# Side-chain changes in a minibinder against a nucleotidyl transferase domain protein

The starting design is a 63-residue minibinder that rests its second and third helices against a polymerase nucleotidyl transferase domain-containing protein from Hyphomicrobiales.

Target: MRRLAEKQRAQVPVEIQPLIDAIKVRLNPESIWLFGSRARGDNRPDSDWDILVALPDDAKPELLDPLVAWTIKNEIGIPATILSTTSSDLAASWNSKNTIAYDVARGGRRLDV

Starting design: MSKEELRKEIIRLIKKVKDPKSKQMLRDLLSEQIKMSEDNPYMMDYHIKMLKSILKLAKEILQ

Predicted starting complex, target first:
Amino acid sequence: MRRLAEKQRAQVPVEIQPLIDAIKVRLNPESIWLFGSRARGDNRPDSDWDILVALPDDAKPELLDPLVAWTIKNEIGIPATILSTTSSDLAASWNSKNTIAYDVARGGRRLDV
Amino acid sequence: MSKEELRKEIIRLIKKVKDPKSKQMLRDLLSEQIKMSEDNPYMMDYHIKMLKSILKLAKEILQ
């Protein structure tokens, strides 16, 4: 049973709005997900923001390079870990234990973008 | 290559970089990769991809 499309969209936290805006412009994602301690609410004040970005399956492969995501967050200056994948890969791993997608499916929040 | 082998090669190349800004950028990237690997143990394939990207960048800077 697939639950990816069933996740309600959450408001983007104000603290990361500039980062989310930059991700939208530069990566043109199909979905953006907050996960980890900040999504669960058990974070420390200095915890990184854990963000998963799902790109269209036909996105240019260089956009999946982790250095691209790192450059975006470094220019914005927000402490974040940004993981880029494709929508198909996210869906394929959604129910596979021991994957980041599984953690996103269980404790993550899809951001309203 | 393993994460440790990739890290050692990146460190070796960083020592050869002359431009101080490029050198510091590579150090920062490597430090962030190490932190991410400690914080996110489930992401082995991603950590290897990140290290390979850093290594490629270091090689391009040294050309």

Binder helix 2 meets target Leu67, Trp70 and Thr81 and forms salt bridges with target Asp48 and Lys73. The following loop touches target Leu83 and Ile100, while helix 3 lies along target Asp65, Pro66 and Leu67. All structures and binding effects are computed rather than measured, and may be mistaken. The starting design serves as the first lead.

Round 1. Glu32Leu replaces a helix 2 residue that packs against and hydrogen-bonds to target Trp70 and pairs with target Lys73. The predicted interface is worse than the current lead's. The variant cannot be placed with confidence, plausibly because leucine can make neither polar interaction.

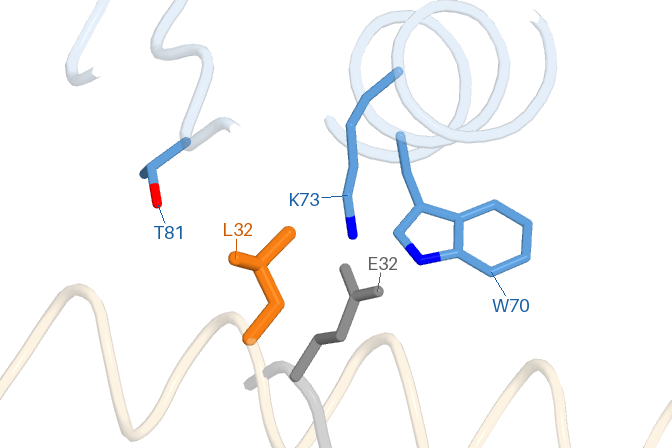
Glu32Leu near target Trp70, Lys73 and Thr81, with the old side chain gray, the new one orange and target residues blue. Each close-up shows one of several predicted models, with close polar atoms joined by dashes; the description keeps to bonds found in a majority of the models.

Round 2. Met36Asn alters a helix 2 contact with target Thr81, and Ser53Arg replaces a helix 3 residue that hydrogen-bonds to target Asp65 and touches Leu67. The pair is predicted to be about neutral and is not kept. The binder shifts: its Asn36 only grazes the target, and its Arg53 lies against target Leu64 and Pro66. Contacts gained along helix 2 may offset those lost.

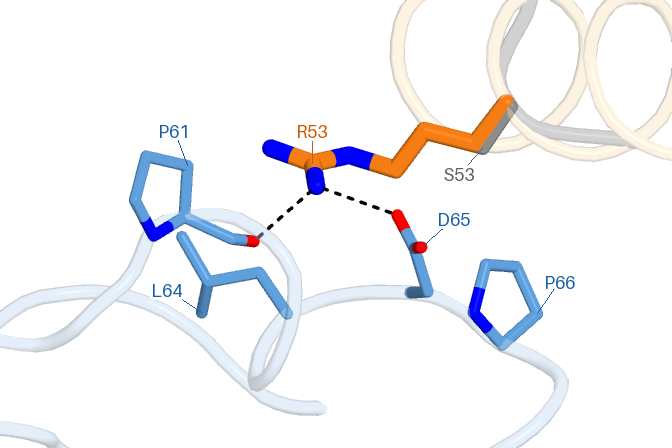
Ser53Arg near target Leu64, Asp65 and Pro66, with the old binder overlaid on the new pose.

Round 3. Glu32Asp shortens the acidic side chain that engages target Trp70 and Lys73. The result is a better predicted binder and becomes the current lead. Aspartate preserves all of these interactions, and binder Asp28 now also meets target Trp70, although binder Met50 leaves target Leu67. The shorter side chain may seat helix 2 more closely.

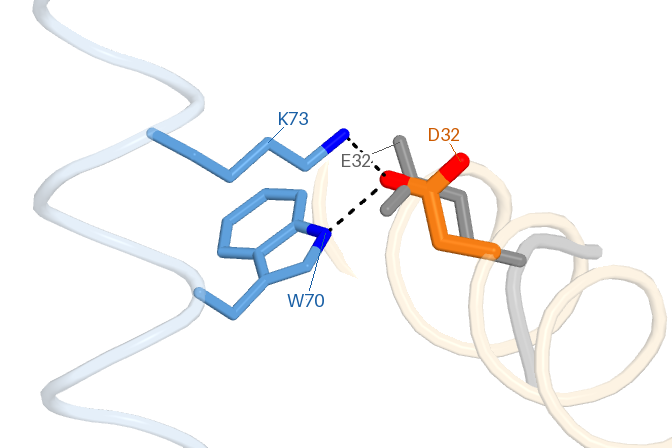
Glu32Asp beside target Trp70 and Lys73.

Round 4. Asn40Phe changes a loop residue that only brushes target Phe35, Asp50 and Ile100. Predicted affinity is much higher, and the change is carried forward. The ring packs against target Phe35, Thr81, Leu83 and Ile100, probably burying a largely nonpolar patch that asparagine leaves exposed.

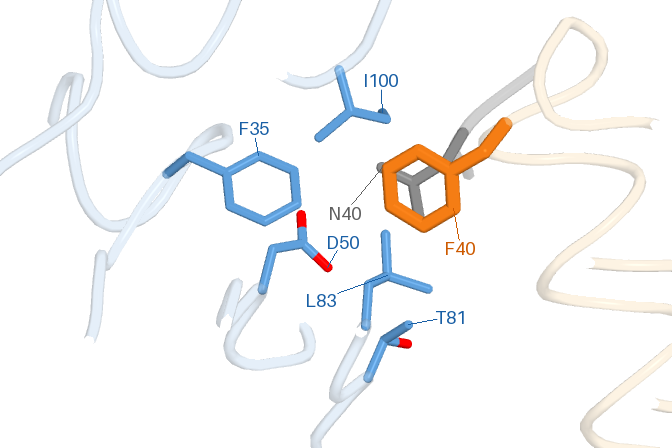
Asn40Phe among target Phe35, Thr81, Leu83 and Ile100.

Round 5. Asp28Phe changes a helix 2 neighbor of target Trp70, while Met50Ala trims a helix 3 residue lying on target Pro66 and Trp70. As modeled, the pair greatly impairs binding and is dropped. Binder Phe28 still touches target Trp70, but binder Ala50 reaches only the proline, and binder Asp32 loses its hydrogen bond. Looser packing around the tryptophan is a likely cause, though neither change is tested alone.

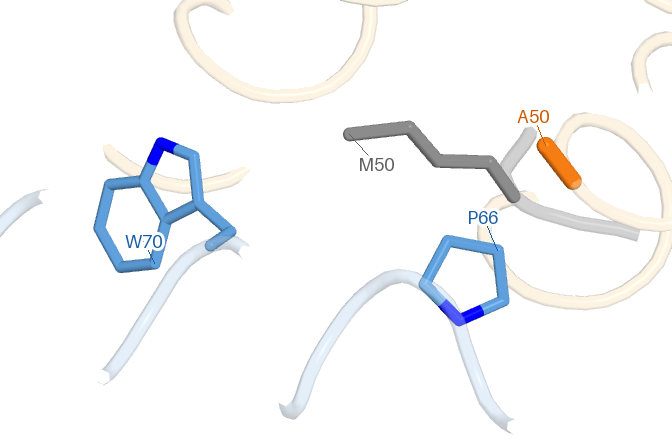
Met50Ala beside target Pro66 and Trp70.

Round 6. Phe40Trp enlarges the loop ring covering target Phe35, Thr81, Leu83 and Ile100. The computed interface is about as good as the current lead's, so phenylalanine stays. Tryptophan trades target Leu83 for Asp50, and either aromatic ring seems to cover enough of the patch.

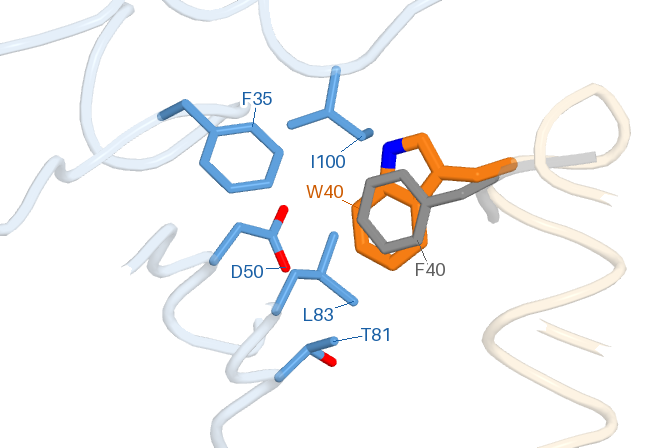
Phe40Trp among target Phe35, Asp50, Thr81, Leu83 and Ile100.

Round 7. Asp32Trp replaces the partner of target Trp70 and Lys73. Tyr46Gln removes a helix 3 ring that rests on target Pro66 and Leu83 and hydrogen-bonds to the backbone of target Ser84. Together they are predicted to hurt binding severely and are discarded. No reliable pose emerges, perhaps because both helices lose an anchor at once.

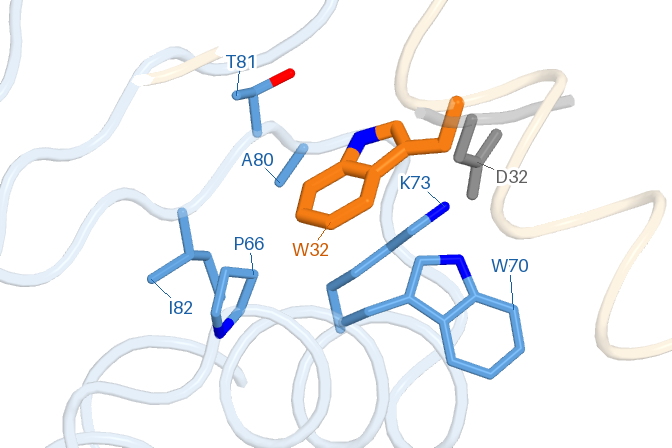
Asp32Trp near target Trp70, Lys73 and Thr81.

Round 8. Lys49Arg changes a helix 3 residue that leans on target Pro66. This is probably a neutral change in the model, and lysine stays. Arginine keeps the contact and adds a hydrogen bond to the backbone of target Leu64, which may gain little over bonding to water.

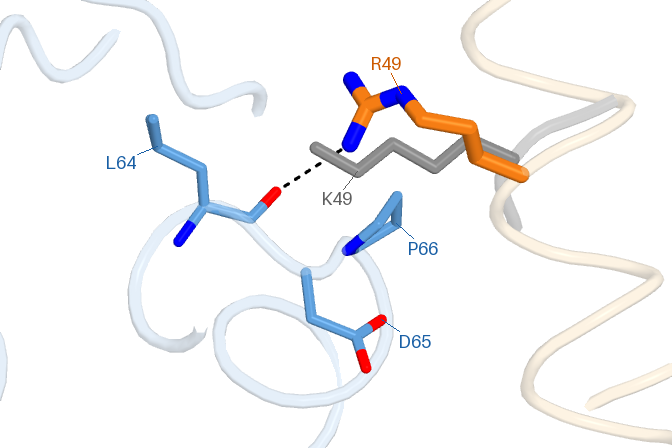
Lys49Arg beside target Leu64, Asp65 and Pro66.

Round 9. Lys49Tyr puts a ring at the same contact with target Pro66. Predicted affinity is lower, and the current lead stands. Tyrosine packs against target Asp65 and Pro66, so the contacts do not explain the loss. A flexible, positive side chain may better suit the nearby acid.

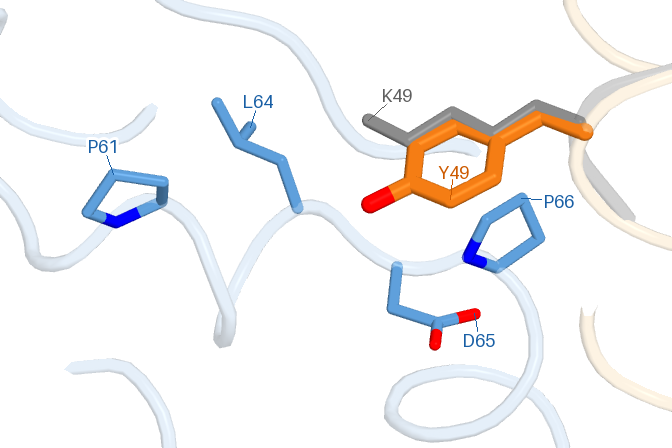
Lys49Tyr beside target Leu64, Asp65 and Pro66.

Round 10. Tyr46Trp enlarges the ring that touches target Pro66 and Leu83 and bonds to the target's Ser84 backbone. In the model it appears to impair binding, and it is not kept. Tryptophan touches all three residues but lacks the hydrogen bond, and binder Phe40 loses target Leu83. Tyrosine's size and hydroxyl probably fit better.

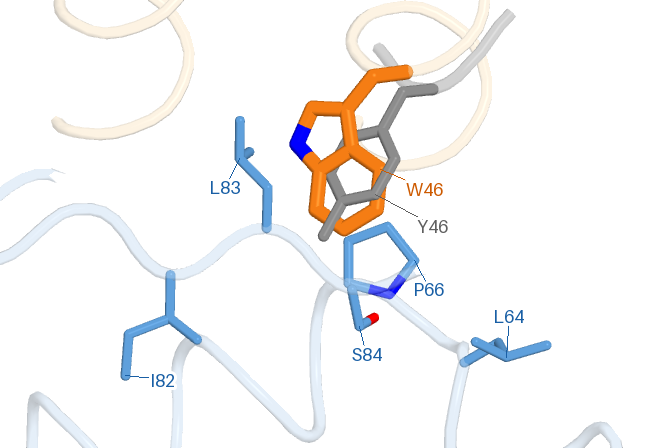
Tyr46Trp near target Pro66, Leu83 and Ser84.

Round 11. In helix 2, Leu29Met alters a contact with target Leu67 and Trp70, and Asp39Lys reverses the charge of a residue with no stable target partner. The predicted interface is better, and both changes enter the current lead. Methionine keeps leucine's contacts, while lysine forms a salt bridge with target Asp50. Binder Met50 and Ile54 gain contact with target Leu67 as binder Leu57 loses it. The new charge pair is a plausible contributor, but the two effects cannot be separated.

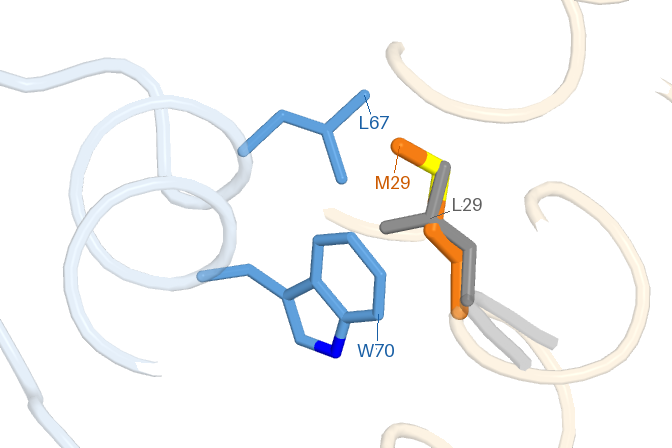
Leu29Met beside target Leu67 and Trp70.

Round 12. Met36Gln makes the helix 2 contact with target Thr81 more polar. The change is predicted to be roughly neutral, and methionine stays. Glutamine reaches target Thr81 and Leu83, suggesting that a polar side chain of similar length can serve here.

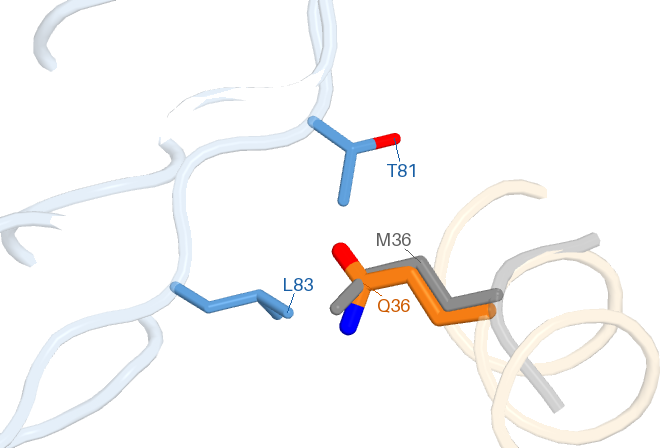
Met36Gln beside target Thr81 and Leu83.

Round 13. Phe40Ile removes the ring on target Phe35, Thr81, Leu83 and Ile100, while Ile54Tyr enlarges a helix 3 contact with target Leu67. The variant is expected to be a worse binder and is set aside. Binder Ile40 retains only target Phe35 and Ile100, the tyrosine makes little contact, and binder Met50 loses target Leu67 and Trp70. Poorer packing at either site could be responsible.

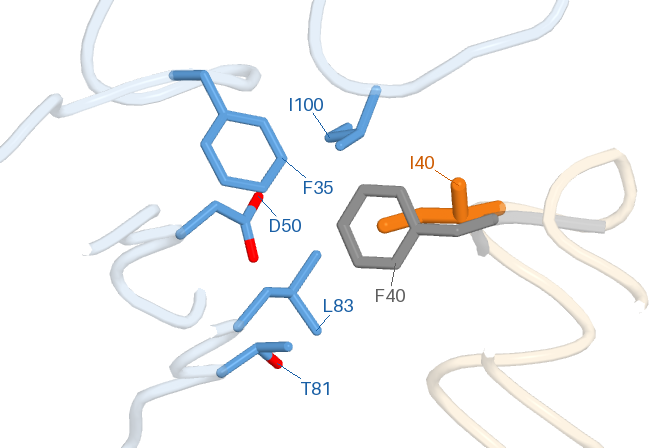
Phe40Ile among target Phe35, Thr81, Leu83 and Ile100.

Round 14. Ser53Ile replaces the small residue that hydrogen-bonds to target Asp65 and touches Leu67. Computed affinity falls, so serine stays. Isoleucine keeps only the leucine contact, binder Tyr46 loses its hydrogen bond, and helix 2 loses some packing. A branched, nonpolar group here may unsettle neighboring contacts.

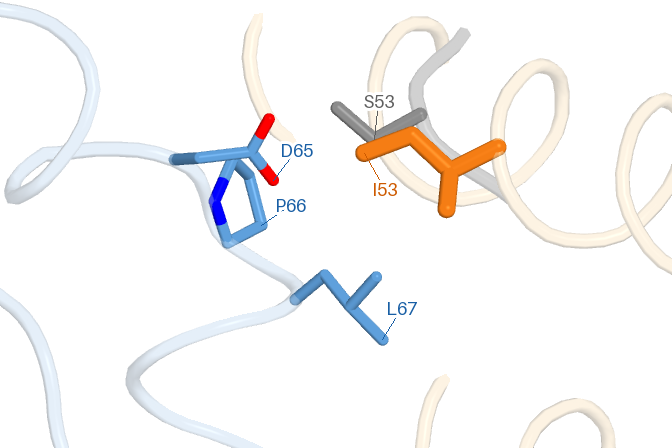
Ser53Ile beside target Asp65, Pro66 and Leu67.

Round 15. Ile54Val shortens a side chain resting on target Leu67. Modeled binding appears largely unaffected, and the current lead stands. Valine keeps the contact, which may be enough, although binder Lys49 loses the hydrogen bond it makes to the target's Leu64 backbone in the current lead.

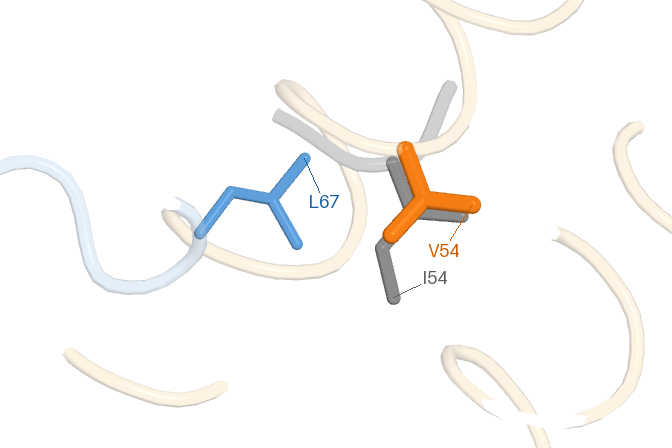
Ile54Val beside target Leu67.

Round 16. Asp32Leu removes the acid that engages target Trp70 and Lys73, and Ser53Arg replaces the partner of target Asp65 and Leu67. The predicted interface is far worse, and neither change is kept. Arginine forms a salt bridge with target Asp65, but the new leucine hardly reaches the target, and binder Phe40 and Tyr46 both lose contacts. Rounds 1 and 2 suggest that losing the acid matters more, although they use an earlier lead.

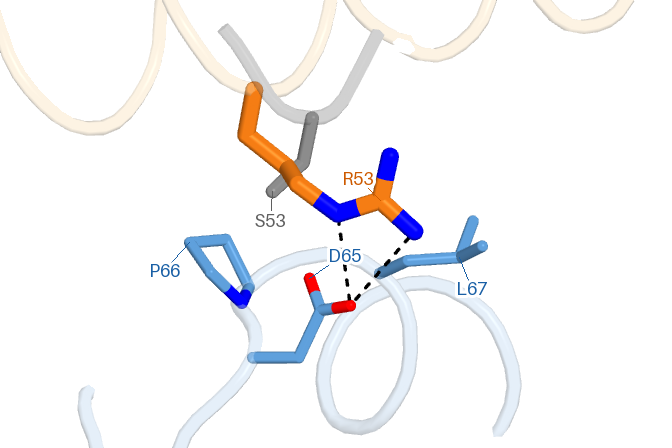
Ser53Arg beside target Asp65, Pro66 and Leu67.

Round 17. Asp28Asn removes the charge from a helix 2 residue lying against target Trp70. The change is predicted to make little difference and is not adopted. Asparagine makes the same contact, which suggests that charge is unimportant here.

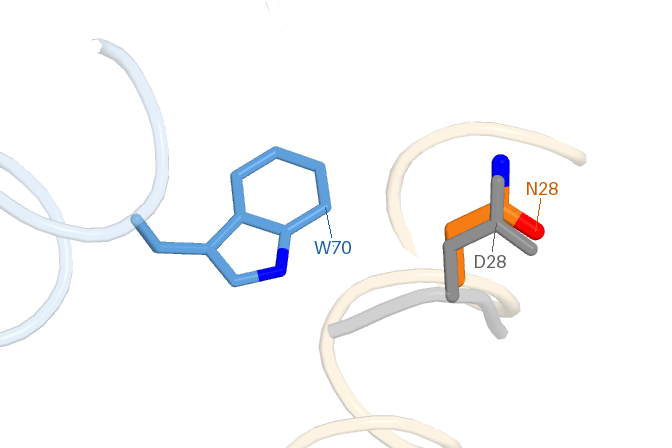
Asp28Asn beside target Trp70.

The best design overall is the lead from round 11, carrying Leu29Met, Glu32Asp, Asp39Lys and Asn40Phe. It is predicted to bind far better than the starting design, and its interface is modeled with confidence.

Final design: MSKEELRKEIIRLIKKVKDPKSKQMLRDMLSDQIKMSEKFPYMMDYHIKMLKSILKLAKEILQ

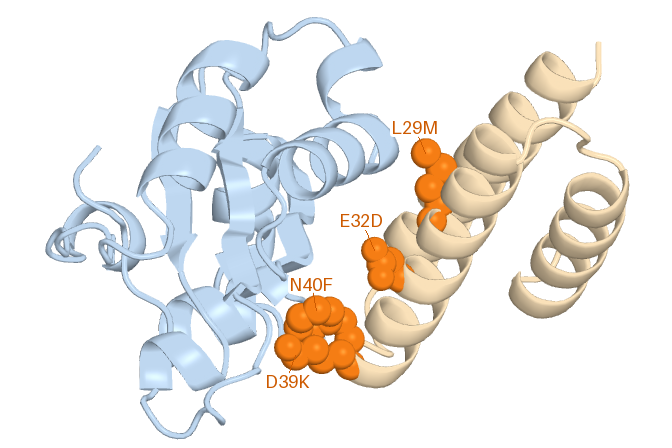
The final complex, with the target pale blue, the binder pale orange and side chains that differ from the start as orange spheres.

Against this target, the predictions favor an aromatic ring at binder position 40, covering target Phe35, Thr81 and Ile100, and a short acid at binder position 32, engaging target Trp70 and Lys73. On binder helix 3, they prefer tyrosine at 46, lysine or arginine at 49, and serine over isoleucine at 53. Binder Met29 and Met50 supply flexible packing around target Leu67 and Trp70, and binder Lys39 complements target Asp50, although support for these three comes only from paired changes. Binder positions 28, 36 and 54 tolerate side chains of similar size. The predictions disfavor nonpolar replacements at 32, tryptophan at 46 and tyrosine at 49, as well as the tested pairs that trim the side chain at 40 or 50 while adding a ring elsewhere.